# Editing a nanobody against a glycosyl hydrolase-like 10 domain

The surface this nanobody covers is largely hydrophobic: one face of a helix at the start of the target chain, the edge of a nearby beta strand, and the side chains around them. The target is a glycosyl hydrolase-like 10 domain-containing protein from Roseburia sp. AM59-24XD, and the sequence used may be just one domain of it.

Target sequence: MINKMVQTIYSTVKKQDEKLLFGISPAGNIEYAESLGCDLATWLSEDGYIDYIVPQIYWSDQYRMGRKVTSLYTNRLNKWVNLNKNNTSMYIGLATYRAGTYSSSDLGWRRKNNNLVSQIKKEKAAGCDGFVLFSSSYMYHSRAAKEMKNYRNYIR

Starting nanobody (VHH): QVQLVESGGGLVQPGGSLRLSCAASGFTDSIAIMAWFRQAPGKEREGVSWLQFDGGIPTYVDSVKDRFTISRHNANNTVYLQMNMLKPEDTAIYYCAAFVLPPPDRFVILFIYWGQGTQVTVSS

Numbering is sequential along each chain, with no antibody scheme applied. All structures and binding outcomes here are computed predictions rather than measurements.

In the starting design, CDR3 runs alongside the target strand, making backbone hydrogen bonds to target L21 and G23. Side chains from all three CDRs and the framework cover target M1, I2, M5 and I9. Every mutant is made from the current lead, meaning the best design so far, and is compared with it.

## P to R at position 103

Changing P to R at position 103, in CDR3, has a positive predicted effect. The proline has no stable contact with the target, whereas the arginine lies against target L20. Its long aliphatic stem may cover the leucine, and removing proline may also relax the loop. This mutant becomes the current lead.

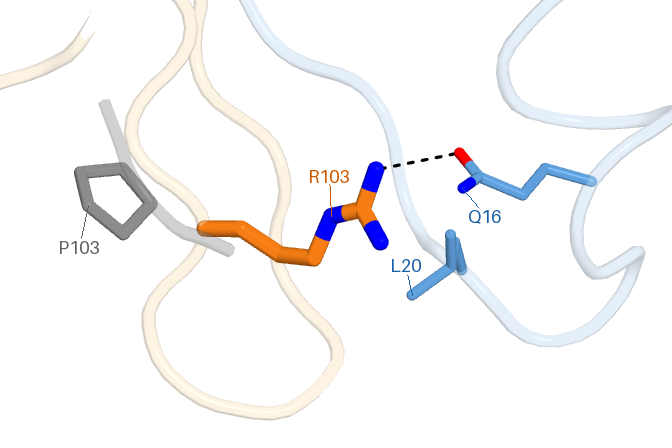
P to R at position 103, with the old side chain in gray, the new one in orange, and target Q16 and L20 in blue. In every panel, a dashed line is a polar contact in that particular model; the discussion ignores those that don't recur across predictions.

## L to F at position 101

For L to F at position 101, in CDR3, the predicted effect is negative. Leucine touches target I9, and phenylalanine reaches both I9 and F22. Binder V61 gains contact with target M1, but binder L110 loses target I9. The ring may crowd its neighbor off the helix, so added contacts need not mean a better fit. The current lead keeps leucine.

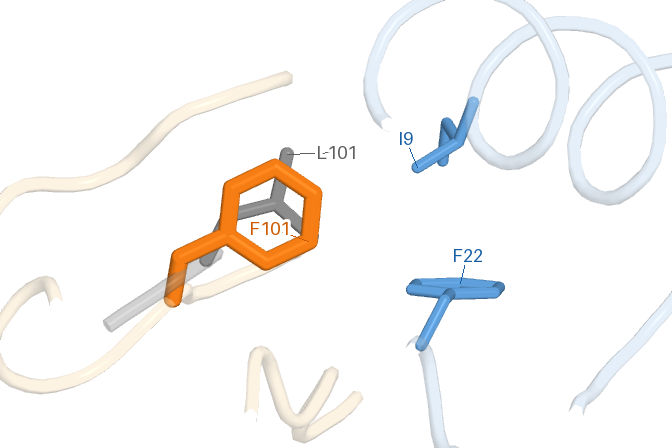
L to F at position 101, beside target I9 and F22.

## R to K at position 103 and L to W at position 110

This mutant combines R to K at position 103 with L to W at position 110, and the predicted effect is strongly negative. In the current lead, binder R103 touches target L20, while binder L110 sits among target I9, F22 and I24 and forms backbone hydrogen bonds with G23 and S25. The mutant cannot be placed reliably on the target, so its contacts are unknown. Tryptophan may be too large for that space, though the two edits are not separated. Neither is kept.

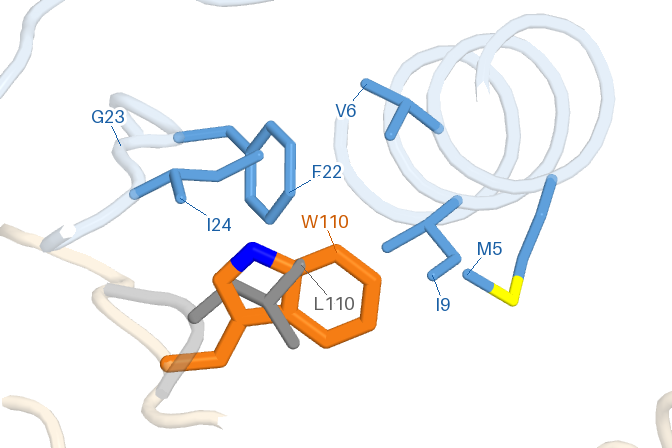
L to W at position 110, with target M5, V6, I9, F22, G23 and I24.

## L to F at position 101 and F to H at position 107

Pairing L to F at position 101 with F to H at position 107 gives a negative predicted effect. Position 101 still touches target I9, and histidine keeps the old ring's contacts with target L21 and Y52. Binder L110 again loses target I9. Since the edit at 101 is unfavorable alone, histidine's share is unclear. Both edits are dropped.

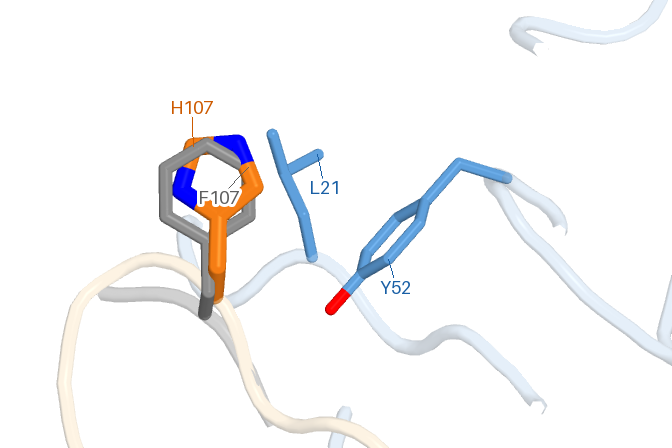
F to H at position 107, near target L21 and Y52.

## F to L at position 107

The predicted effect of F to L at position 107, in CDR3, is negative. Either side chain meets target L21 and Y52, while binder F99 gains target I9 and binder I109 gains target G23. These contacts do not explain the decline, although a flat ring may fit this patch better than a branched chain. Phenylalanine stays.

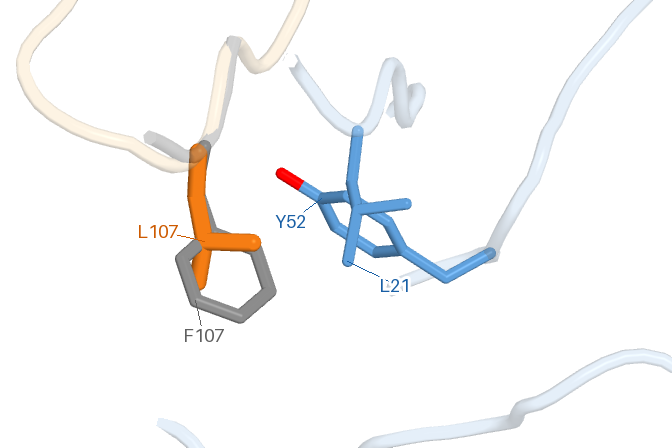
F to L at position 107, with target L21 and Y52.

## D to G at positions 29 and 105

Together, D to G at position 29 in CDR1 and D to G at position 105 in CDR3 have a positive predicted effect. Before and after, position 29 has no lasting target contact and position 105 only grazes target L20. The gains appear elsewhere: binder A32, I33 and F99 pick up target I9, M5 and I2, respectively.

Extra backbone freedom or the removal of negative charge may let the loops settle against the helix. Neither edit can be credited alone, and both enter the current lead.

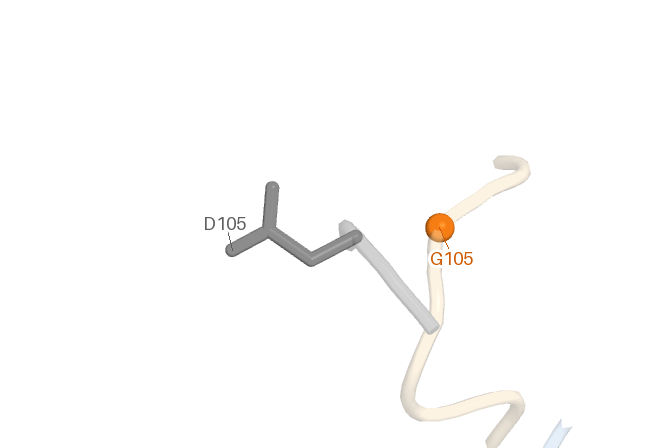
D to G at position 105, with no target residue near enough to be drawn.

## Q to E at position 52 and F to E at position 111

With Q to E at position 52 in CDR2 and F to E at position 111 in CDR3, the predicted effect is negative. Position 52 stays against target T8, but position 111 lets go of target S25 and F134. Binder L110 loses its backbone hydrogen bond to target S25, binder I109 trades target V54 for I24, and binder V61 gains target M1. Replacing a packed ring with a charge is a plausible cause, though position 52 may contribute. The current lead is unchanged.

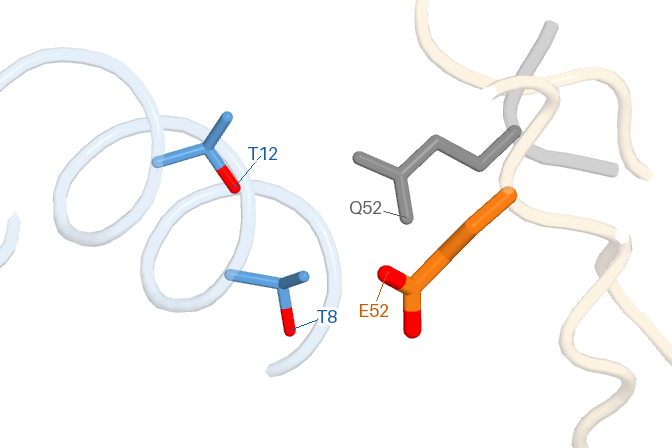
Q to E at position 52, beside target T8 and T12.

## F to H at position 111

On its own, F to H at position 111 has a negative predicted effect. Histidine does not hold the contacts with target S25 and F134, and the backbone bond from binder L110 to target S25 disappears. Binder W50 gains target K4 and binder I109 gains target I24 and Y52, apparently without compensating. A smaller, more polar ring seems insufficient here, and the edit is set aside.

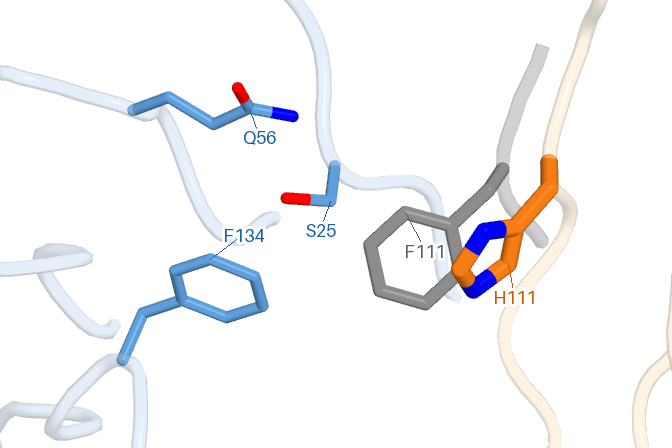
F to H at position 111, with target S25, Q56 and F134.

## W to Q at position 50

A negative predicted effect follows W to Q at position 50, in CDR2. Tryptophan spans target M5 and T8, whereas glutamine reaches only M5. The broad indole probably covers this helix face better than a narrow polar chain can, so tryptophan remains.

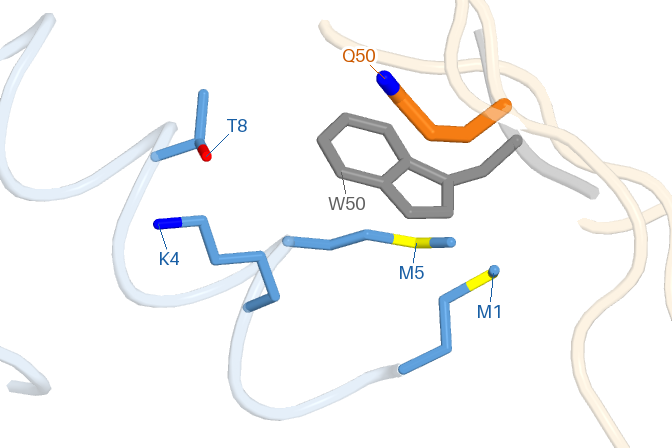
W to Q at position 50, near target M1, K4, M5 and T8.

## L to Y at position 101

For L to Y at position 101, the predicted effect comes out negative. Tyrosine retains the contact with target I9 and adds target V13. As with phenylalanine, a longer reach brings no benefit, which suggests that aromatic bulk fits poorly in this part of CDR3. The edit is not carried forward.

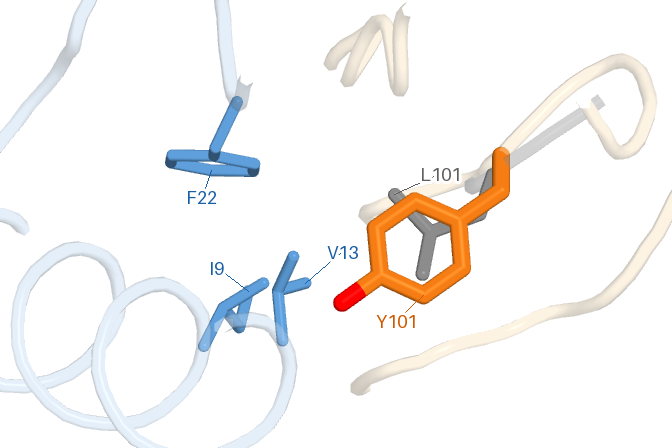
L to Y at position 101, with target I9, V13 and F22.

## F to Y at position 99 and L to M at position 110

Combining F to Y at position 99 with L to M at position 110, both in CDR3, has a strongly negative predicted effect. Methionine preserves leucine's packing partners and backbone bonds. Tyrosine keeps target M5 but loses I2 and I9. Binder A32 also loses target I9 and binder W114 loses target I2, while binder I109 gains target Y52.

The losses cluster on the helix, as might happen if a hydroxyl were pushed into a nonpolar patch. Methionine could still share the blame, and neither edit is kept.

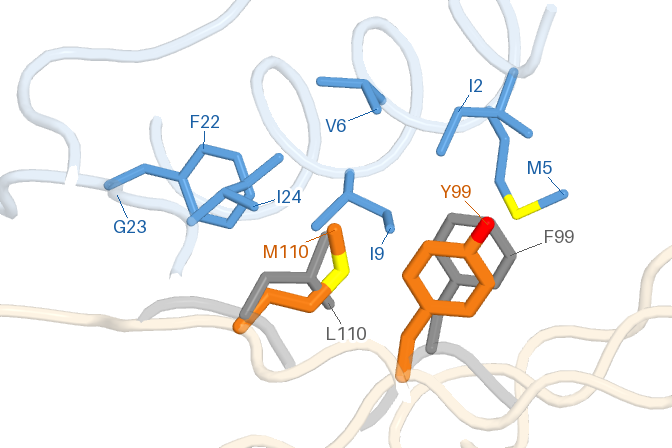
F to Y at position 99 and L to M at position 110, with target I2, M5, V6, I9, F22, G23 and I24.

## F to N at position 111

The predicted effect is negative for F to N at position 111. Asparagine loses target S25 and F134, and although binder I109 gains target I24, binder L110 loses its backbone bond to target S25. Glutamate and histidine show the same pattern, suggesting that phenylalanine helps pin down this end of the strand pairing. It stays in the current lead.

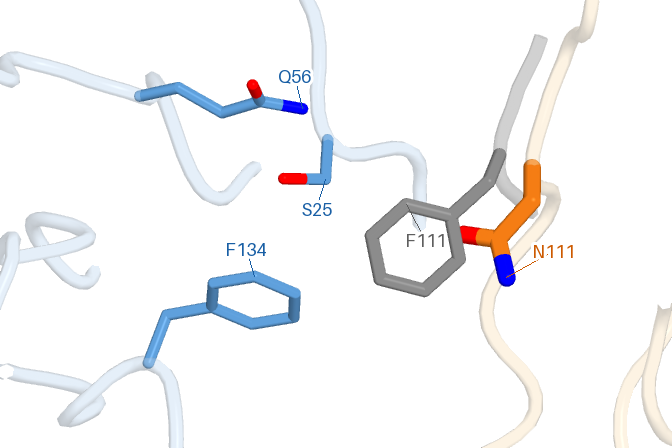
F to N at position 111, near target S25, Q56 and F134.

## V to F at position 108

Changing V to F at position 108, in CDR3, has a roughly neutral predicted effect. Both residues touch target V13, L20 and F22, and their backbones hydrogen-bond to target L21, G23 and Y52. The site appears to accept a larger hydrophobic group without rewarding it. Valine is retained.

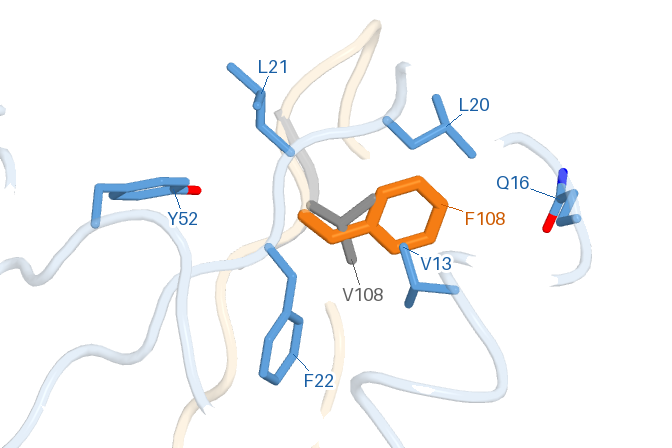
V to F at position 108, among target V13, Q16, L20, L21, F22 and Y52.

## L to I at position 101

For L to I at position 101, the predicted effect is positive. Leucine touches target I9, yet isoleucine has no persistent target contact, so direct packing does not explain the gain. A compact, beta-branched residue may support the loop's shape or leave its neighbors more room, consistent with the results for both aromatics. This mutant becomes the current lead.

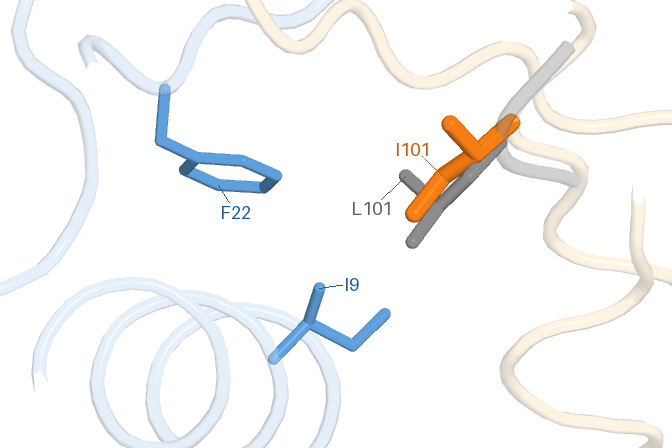
L to I at position 101, with target I9 and F22.

## F to Y at position 107

The predicted effect of F to Y at position 107 is essentially neutral. Tyrosine rests on target L21 and Y52 just as phenylalanine does. Given the leucine result, the six-membered ring seems to matter, while the hydroxyl is tolerated. The current lead keeps phenylalanine.

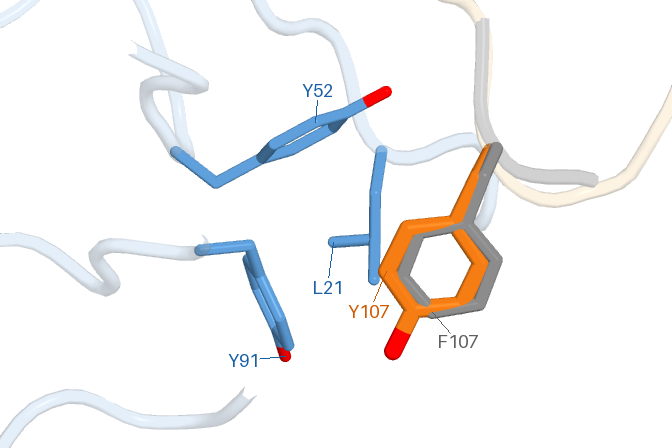
F to Y at position 107, beside target L21, Y52 and Y91.

## R to F at position 106

With R to F at position 106, in CDR3, the predicted effect is about neutral. The backbone hydrogen bond to target L21 persists, and the ring adds packing against target K19, L20 and L21. That brings no clear advantage, so this position may contribute mainly through its backbone. Arginine stays.

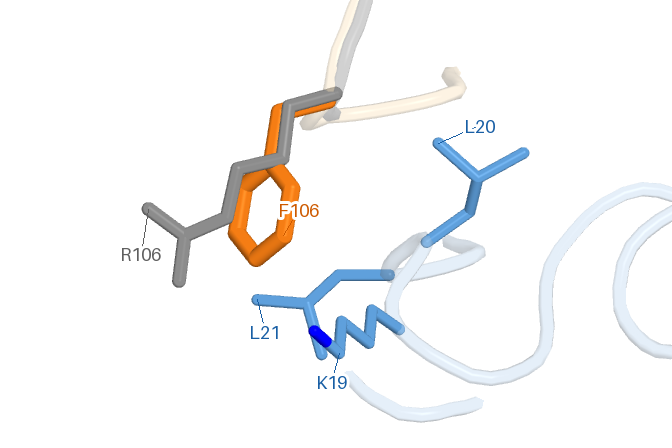
R to F at position 106, near target K19, L20 and L21.

## R to W at position 106 and I to V at position 112

The mutant with R to W at position 106 and I to V at position 112, both in CDR3, shows a strongly negative predicted effect. Tryptophan keeps the backbone bond to target L21 and adds contact with L20. Position 112 goes from brushing target C38 and W43 to brushing target I24. Such small shifts do not account for so large a drop. Either tryptophan's bulk or the shorter side chain at 112 might disturb the loop, and both edits are discarded.

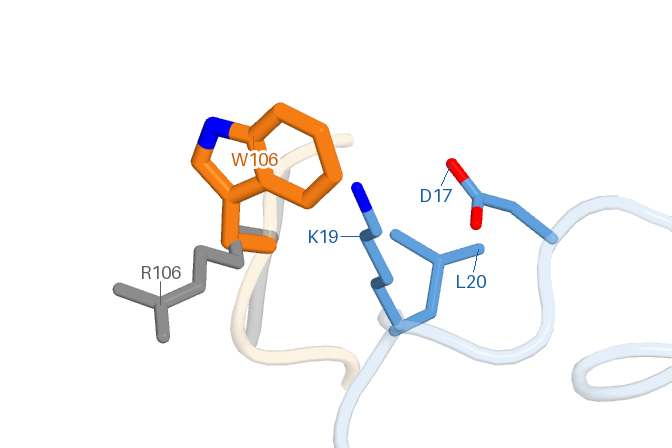
R to W at position 106, with target D17, K19 and L20.

## The resulting design

The best design overall carries D to G at positions 29 and 105, L to I at position 101, and P to R at position 103. Their combined predicted effect is strongly positive relative to the start, and the interface is modelled with confidence.

Final sequence: QVQLVESGGGLVQPGGSLRLSCAASGFTGSIAIMAWFRQAPGKEREGVSWLQFDGGIPTYVDSVKDRFTISRHNANNTVYLQMNMLKPEDTAIYYCAAFVIPRPGRFVILFIYWGQGTQVTVSS

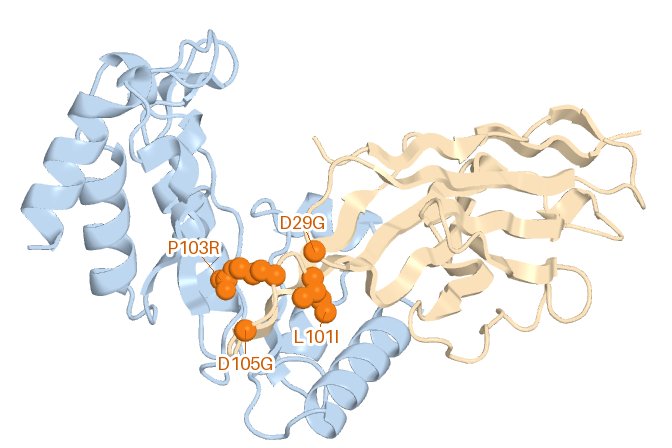
The whole final complex, with the target in pale blue, the binder in pale orange, and side chains that differ from the start as orange spheres.

## What this target wants from a binder

The predictions favor a CDR3 that pairs with the target strand, using the backbone of binder positions 106, 108 and 110 to bond with target L21, G23 and S25. Along that stretch they favor F or Y at 107, a hydrophobic residue such as V or F at 108, and F at 111. Binder I109 covers target S25 and V54, and leucine is the safest choice at 110, although its replacements appear only in paired edits.

On the target helix, the predictions favor broad nonpolar coverage. Binder W50 and F99 supply it along with A32, I33, A35, F37 and W114, while binder Q52 hydrogen-bonds to target T12. Around this core, the preferred residues are isoleucine at 101, arginine at 103 and the glycine pair at 29 and 105. None holds a firm target contact in the final model, so they may act through loop shape.

The predictions argue against F or Y at 101, leucine at 107, glutamine at 50, and polar or charged residues at 111. The largest penalties come from paired edits: K at 103 with W at 110, Y at 99 with M at 110, and W at 106 with V at 112. Overall, they favor preserving the strand pairing and helix coverage over adding bulk to reach more of the target.